The target is a thioredoxin family protein from Alistipes.

Target sequence: MTIEINESNIETFLKDNKPLVIDFGAEWCGPCRTLAPVIEGLAAEYEGRINVGTCDAEDNNALATRYTIRNVPTLLFIRGGEVVERHVGMSSVETLRGKFDALLQ

Starting minibinder: SEIEEAWNDVLKSFQDVEDMVAEGEGILDLEFPIRLTKKNLEKFRKAVKKHGARITKKQEAEIKEMEKKIKELEKELEEEERR

Co-folded model of the target and the binder:
Amino acid sequence: MTIEINESNIETFLKDNKPLVIDFGAEWCGPCRTLAPVIEGLAAEYEGRINVGTCDAEDNNALATRYTIRNVPTLLFIRGGEVVERHVGMSSVETLRGKFDALLQ
Amino acid sequence: SEIEEAWNDVLKSFQDVEDMVAEGEGILDLEFPIRLTKKNLEKFRKAVKKHGARITKKQEAEIKEMEKKIKELEKELEEEERR
């Protein structure tokens, strides 16, 4: 299950013990919609170990600017409040799972 | 302040557009950064109005130049999407 990330709640998740993955997207973005079920599946797979959220980049323009989001979809992989990896564009579930596993090391 | 933070977001997002153009990014890749810049401008104008402030002459000139460049890029984007 994914969390809706916005300007008002992101700091709570940045301070959490668990790593955070944010899927930045936009309503008009076709590839974002294709990636969504993959992200939902990974959220379920890592439930309890990784917080997985979604963020509408246009509704949360300050966050998109803060993290220098140049394209959607973009995934940010965050540990200890710091971005440790980012992935731009589509990806396979296997590639993303590897990045999720890396967050847990 | 809210106004200053919003203005800095405008400048940063537009700088990203300009950097991507200079780097030779394809016009289709500019759609999101252009949308983000326009959203930041909307937020900036709302913040100015909310606080009863005024946009400075320098800011007005910069916005006019940004909007002109954005319109030119949007025209190119529309032409590419028709192909």

Nothing here is measured: all structures and effects on binding are computed predictions.

The starting binder is the first parent, and its Asn40, on helix 2, hydrogen-bonds to the target's Asn61 and Thr65. Would you expect Asn40Glu to loosen its hold? Yes, the predicted hold is far looser. The variant has no reliable placement, perhaps because a longer, charged side chain fits poorly against this target helix.

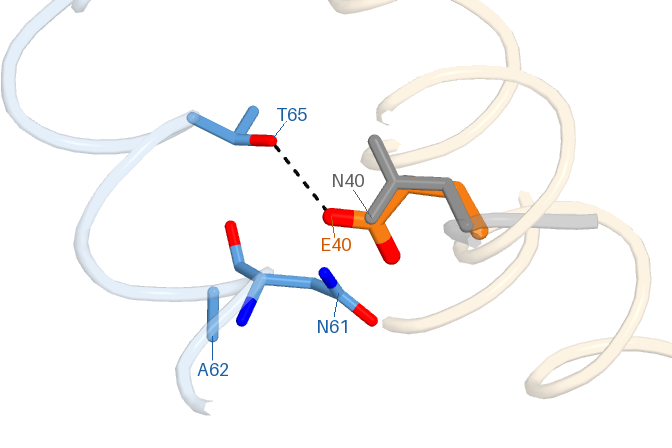
Asn40Glu beside target Asn61, Ala62 and Thr65, with the old side chain gray, the new one orange and target residues blue. These views use one predicted model apiece and draw its polar contacts as dashes; the text counts only contacts that most of the models share.

Binder Asp16, on helix 1, forms a salt bridge with target Arg70, while Arg35, on helix 2, pairs with target Glu58 and lies against Trp28. Does Asp16Lys+Arg35Asn bind better or worse than the parent? Far worse, the model predicts, and no clear binding arrangement emerges. Both salt-bridging residues are gone, but neither replacement can be blamed alone.

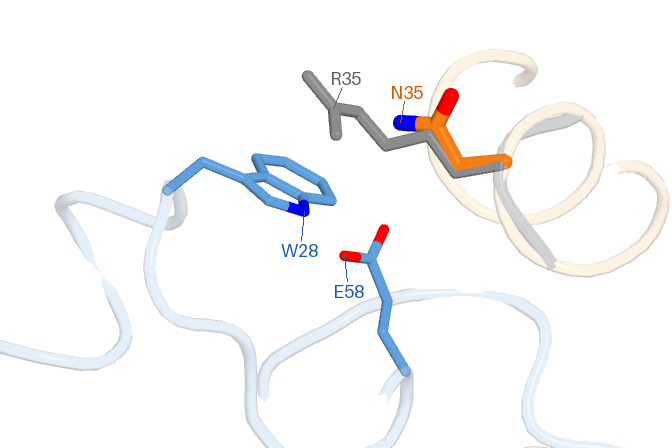
Arg35Asn, laid onto the parent's pose, near target Trp28 and Glu58.

Binder Lys12, on helix 1, hydrogen-bonds to target Thr68 and the Thr65 backbone, and binder Asn40 to target Asn61 and Thr65. Any binding penalty from Lys12Leu+Asn40Thr? Yes, a large predicted one, with the binder's position left uncertain. Leucine's side chain cannot donate hydrogen bonds, which may contribute.

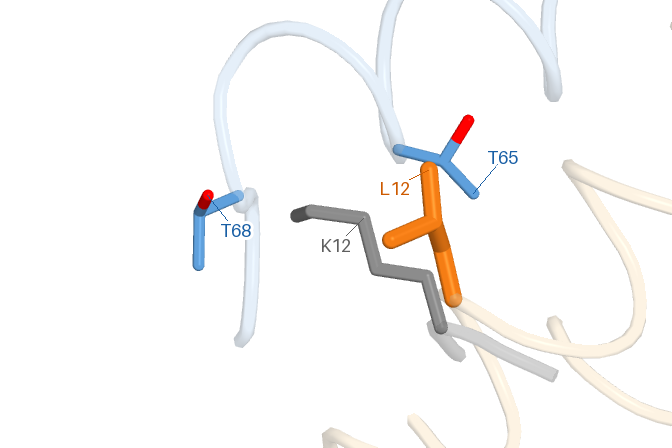
Lys12Leu beside target Thr65 and Thr68.

Binder Asp19, on helix 1, grazes target Arg70, while Phe32, on helix 2, nestles among the target's loop residues Trp28, Ala57, Ile69, Arg70, Asn71 and Val72. Does Asp19Glu+Phe32Trp give the target a stronger partner? No, a weaker one is predicted. The model cannot settle on a complex; tryptophan may be too bulky, though its effect is not isolated.

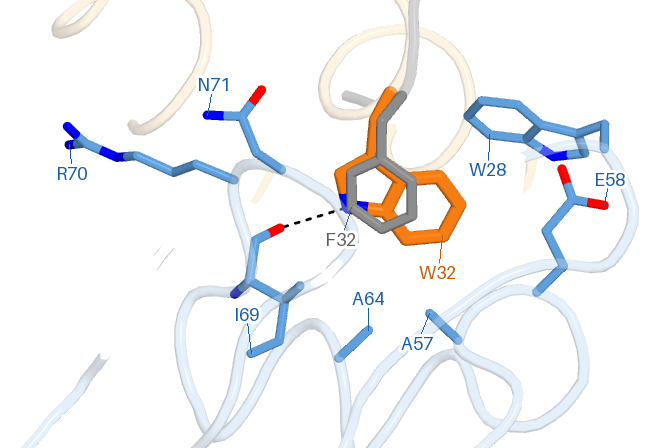
Phe32Trp among target residues including Trp28, Ile69 and Asn71.

Binder Asp16 pairs with target Arg70, and Asp29, on helix 2, only brushes target Arg70 and Asn71. Is Asp16Met+Asp29Glu helpful, harmful or neutral? It helps predicted binding greatly, and this variant becomes the parent. Met16 lies against target Thr65, Thr68 and Arg70, while Glu29 hydrogen-bonds to target Asn71. Burial of nonpolar surface, glutamate's longer reach or both may account for the gain.

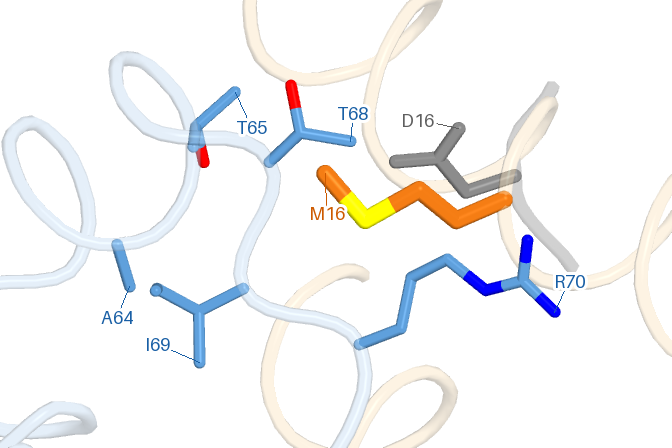
Asp16Met with target residues including Thr65, Thr68 and Arg70.

Ile55 sits in a binder loop with no lasting target contact. Does Ile55Pro make a better binder? No, predicted binding is about the same, and the parent stays. Proline makes no steady contact either, and the loop seems to tolerate its rigidity.

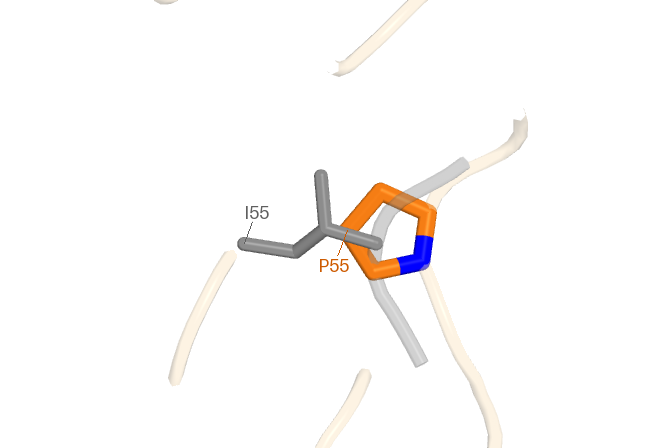
Ile55Pro, with no target residue near enough to draw.

Glu81, on the binder's helix 3, also lacks a steady target contact. Would you expect Glu81Lys to loosen the hold? No, it tightens the modelled hold and is carried forward. Lys81 gains no lasting partner, so the contacts do not explain this.

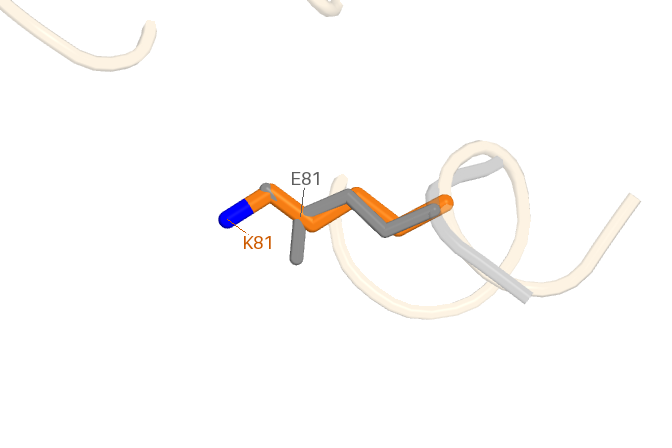
Glu81Lys, with no target residue in range.

Binder Glu29 hydrogen-bonds to target Asn71, and binder Asn40 to target Asn61 and Thr65. Does Glu29Asn+Asn40Thr leave binding better or worse? Neither; it is predicted to be about equal, so the parent stays. Asn29 scarcely reaches target Asn71, and Thr40 rests on target Asn61 without hydrogen bonding. Among other shifts, binder Arg35 loses its salt bridge, while binder Asp9 gains a hydrogen bond to target Thr65 and binder Met16 reaches target Ile69. Gains may offset losses.

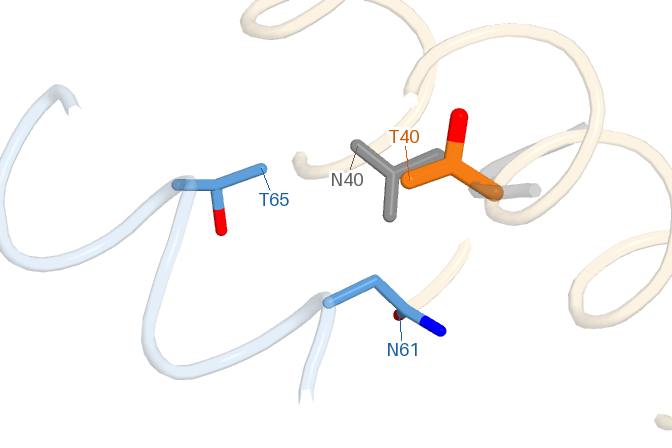
Asn40Thr beside target Asn61 and Thr65.

Binder Phe32 occupies the pocket formed by target Trp28, Ala57 and Ile69 through Val72. Any penalty from Phe32Val? Yes, a large one in predicted binding. Valine keeps the other contacts but loses target Ala57 and Ile69, suggesting that it is too short to fill the pocket.

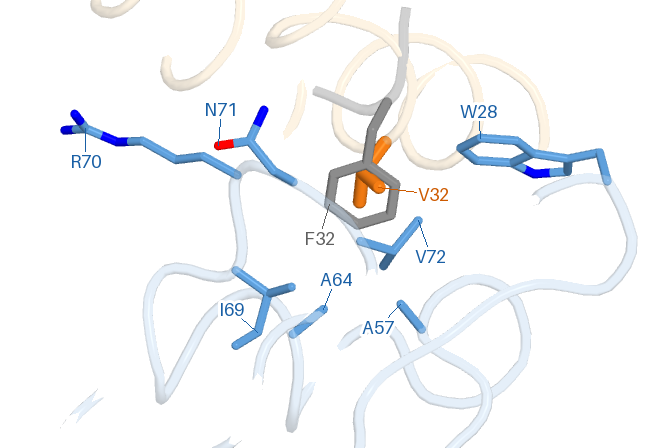
Phe32Val among target residues including Trp28, Ala57 and Ile69.

Binder Met20, on helix 1, leans on target Arg70, which also lines the pocket around binder Phe32. Could Met20Tyr+Phe32Ile give the target a stronger partner? No, the prediction is a far weaker one, with no dependable docking. Branched isoleucine may substitute poorly for a flat ring, although the tyrosine could also be responsible.

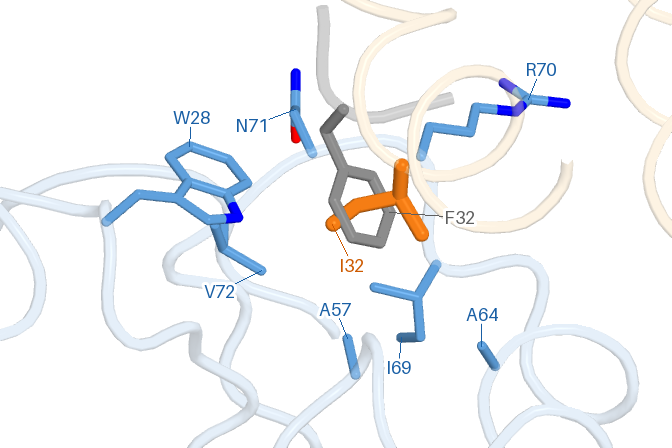
Phe32Ile among target residues including Trp28, Arg70 and Val72.

Binder Asp9, on helix 1, touches target Thr65. How would you rate Asp9Asn: helpful, harmful or neutral? Neutral in the model, and it is not kept. Asn9 makes the same contact, which suggests that the charge is dispensable. Elsewhere, binder Lys43 loses its salt bridge to target Glu7.

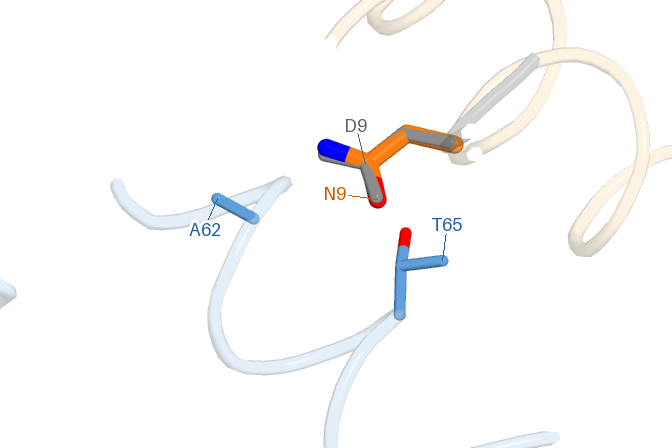
Asp9Asn near target Ala62 and Thr65.

Binder Met16 covers target Thr65, Thr68 and Arg70, and Lys39, on helix 2, touches target Asn61. Does Met16Leu+Lys39His make a better binder? No, a worse one by prediction. Leu16 retains only target Arg70, and binder Lys12 loses target Thr65. His39 hydrogen-bonds to target Asp59 and the Glu58 backbone, apparently without making up for the losses along helix 1. Either replacement could cause the decline.

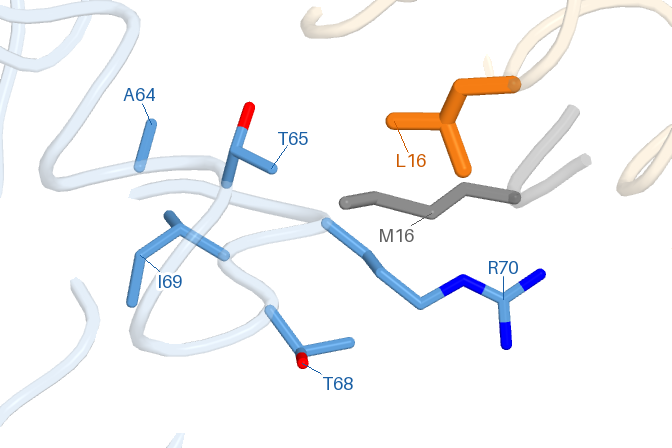
Met16Leu with target residues including Thr65, Thr68 and Arg70.

Glu25, in a binder loop, just skims target Arg70. Would you expect Glu25Lys to loosen the hold? No, the computed hold is about unchanged, and the parent stays. Lys25 brings a like charge near that arginine, and binder Glu29 loses its hydrogen bond to target Asn71. Water may screen the repulsion at this edge.

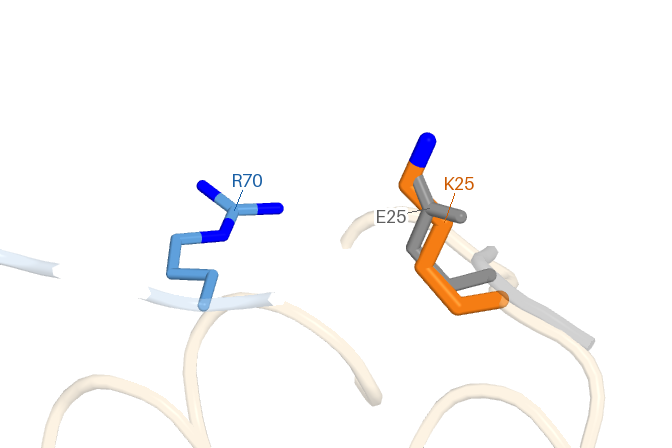
Glu25Lys near target Arg70.

Binder Lys12 hydrogen-bonds to target Thr68 and the backbones of Thr65 and Arg66, while Lys43, on helix 2, pairs with target Glu7. Is binding better or worse with Lys12Met+Lys43Leu? Far worse, as modelled. Met12 merely rests on target Thr65, and Leu43 hardly meets target Asn61. Losing polar interactions is a likely cause, though the two replacements cannot be separated.

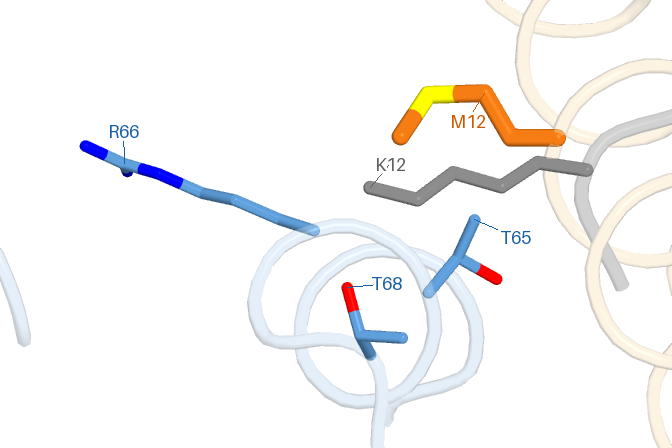
Lys12Met beside target Thr65, Arg66 and Thr68.

The parent still has Lys12 and those hydrogen bonds. Any penalty from Lys12Ser alone? Yes, predicted binding falls sharply. Serine only grazes target Thr65, and binder Met16 slips off target Thr68. Lysine probably supplies both reach and a hydrogen-bond donor, whereas serine, methionine and leucine each lack at least one.

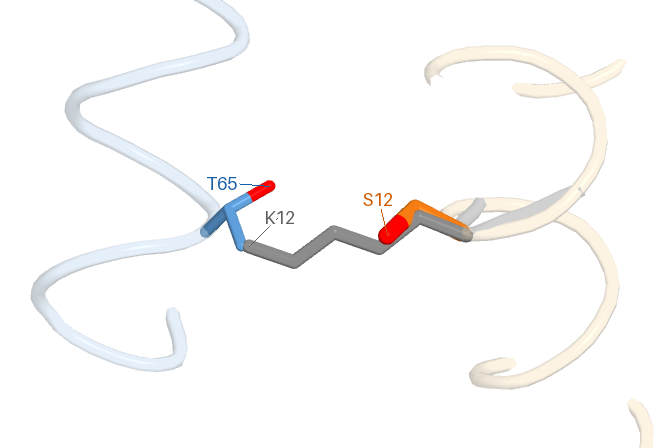
Lys12Ser near target Thr65, with the parent laid onto the variant's pose.

Binder Glu29 hydrogen-bonds to target Asn71. Does Glu29Gln offer the target a stronger partner? No, a weaker one is predicted. Gln29 keeps the bond, so the contacts give no explanation. Charge alone is a doubtful answer, since uncharged Asn29 is tolerated alongside Thr40.

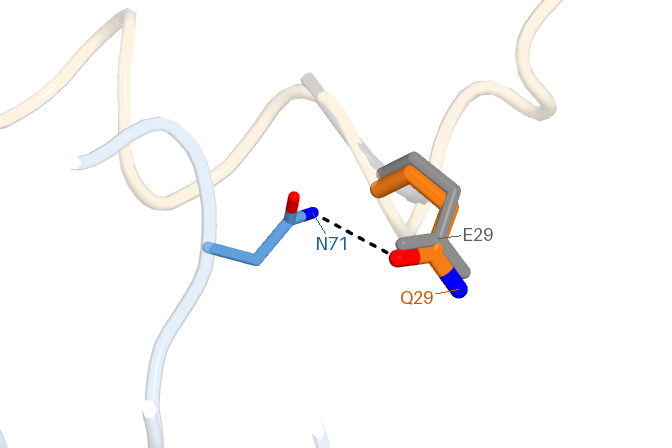
Glu29Gln beside target Asn71.

Binder Lys43 forms a salt bridge with target Glu7. Does Lys43Thr help, hurt or do neither? It helps predicted binding, and the variant becomes the parent. Thr43 hydrogen-bonds to target Asn61; a short polar side chain may cost less to hold in place than a flexible lysine.

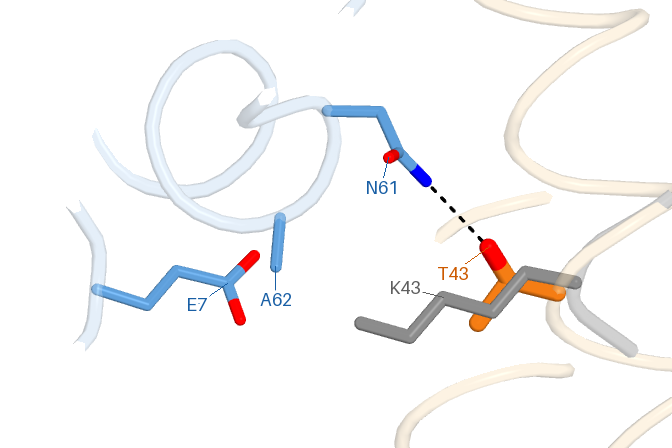
Lys43Thr with target Glu7, Asn61 and Ala62.

Binder Lys39 lies against target Glu58 and Asn61. Does Lys39Arg make a better binder? No, the prediction is much the same, and the parent stays. Arg39 adds salt bridges to target Glu58 and Asp59 and a hydrogen bond to the Glu58 backbone, but stripping water from these charges may cancel the benefit.

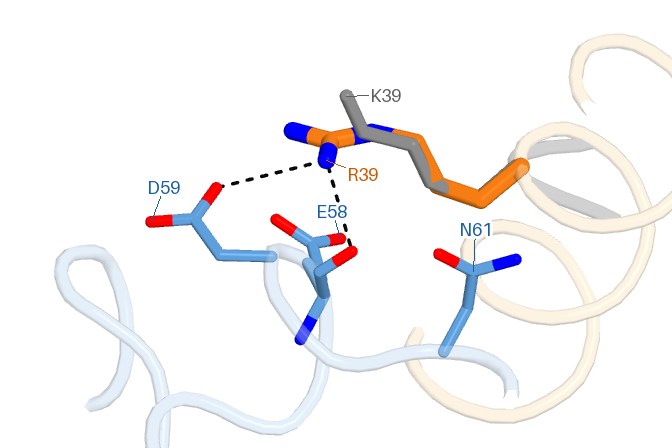
Lys39Arg beside target Glu58, Asp59 and Asn61.

The best design overall carries Asp16Met+Asp29Glu+Lys43Thr+Glu81Lys. Its interface is modelled with confidence, and it is predicted to bind far better than the start.

Its sequence: SEIEEAWNDVLKSFQMVEDMVAEGEGILELEFPIRLTKKNLETFRKAVKKHGARITKKQEAEIKEMEKKIKELEKELEEEKRR

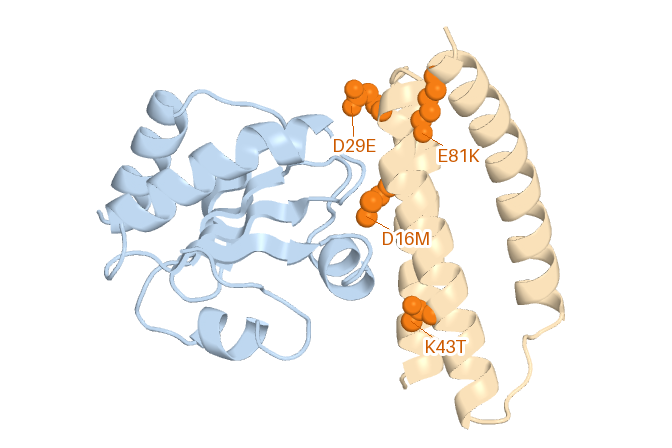
The final complex, with the target pale blue, the binder pale orange and side chains that differ from the start as orange spheres.

The predictions favor a binder anchored by Phe32, whose ring fills the target's loop pocket beside Trp28, and by Lys12, whose long side chain donates hydrogen bonds around target Thr65 and Thr68. They favor flexible, nonpolar Met16 against target Thr68 and Arg70 together with Glu29 reaching target Asn71, and small, polar Thr43 beside target Asn61. Binder Lys81 helps for no evident reason. Around these, binder Met20 and Glu23 meet target Arg70, while binder Arg35, Leu36, Lys39 and Asn40 line the target's stretch from Glu58 to Thr65.

The predictions argue against shrinking binder residues 12 or 32, against glutamate at 40 and against glutamine at 29. Every paired variant that replaces Lys12 or Phe32 also fares worse, and extra salt bridges from position 39 bring no predicted gain.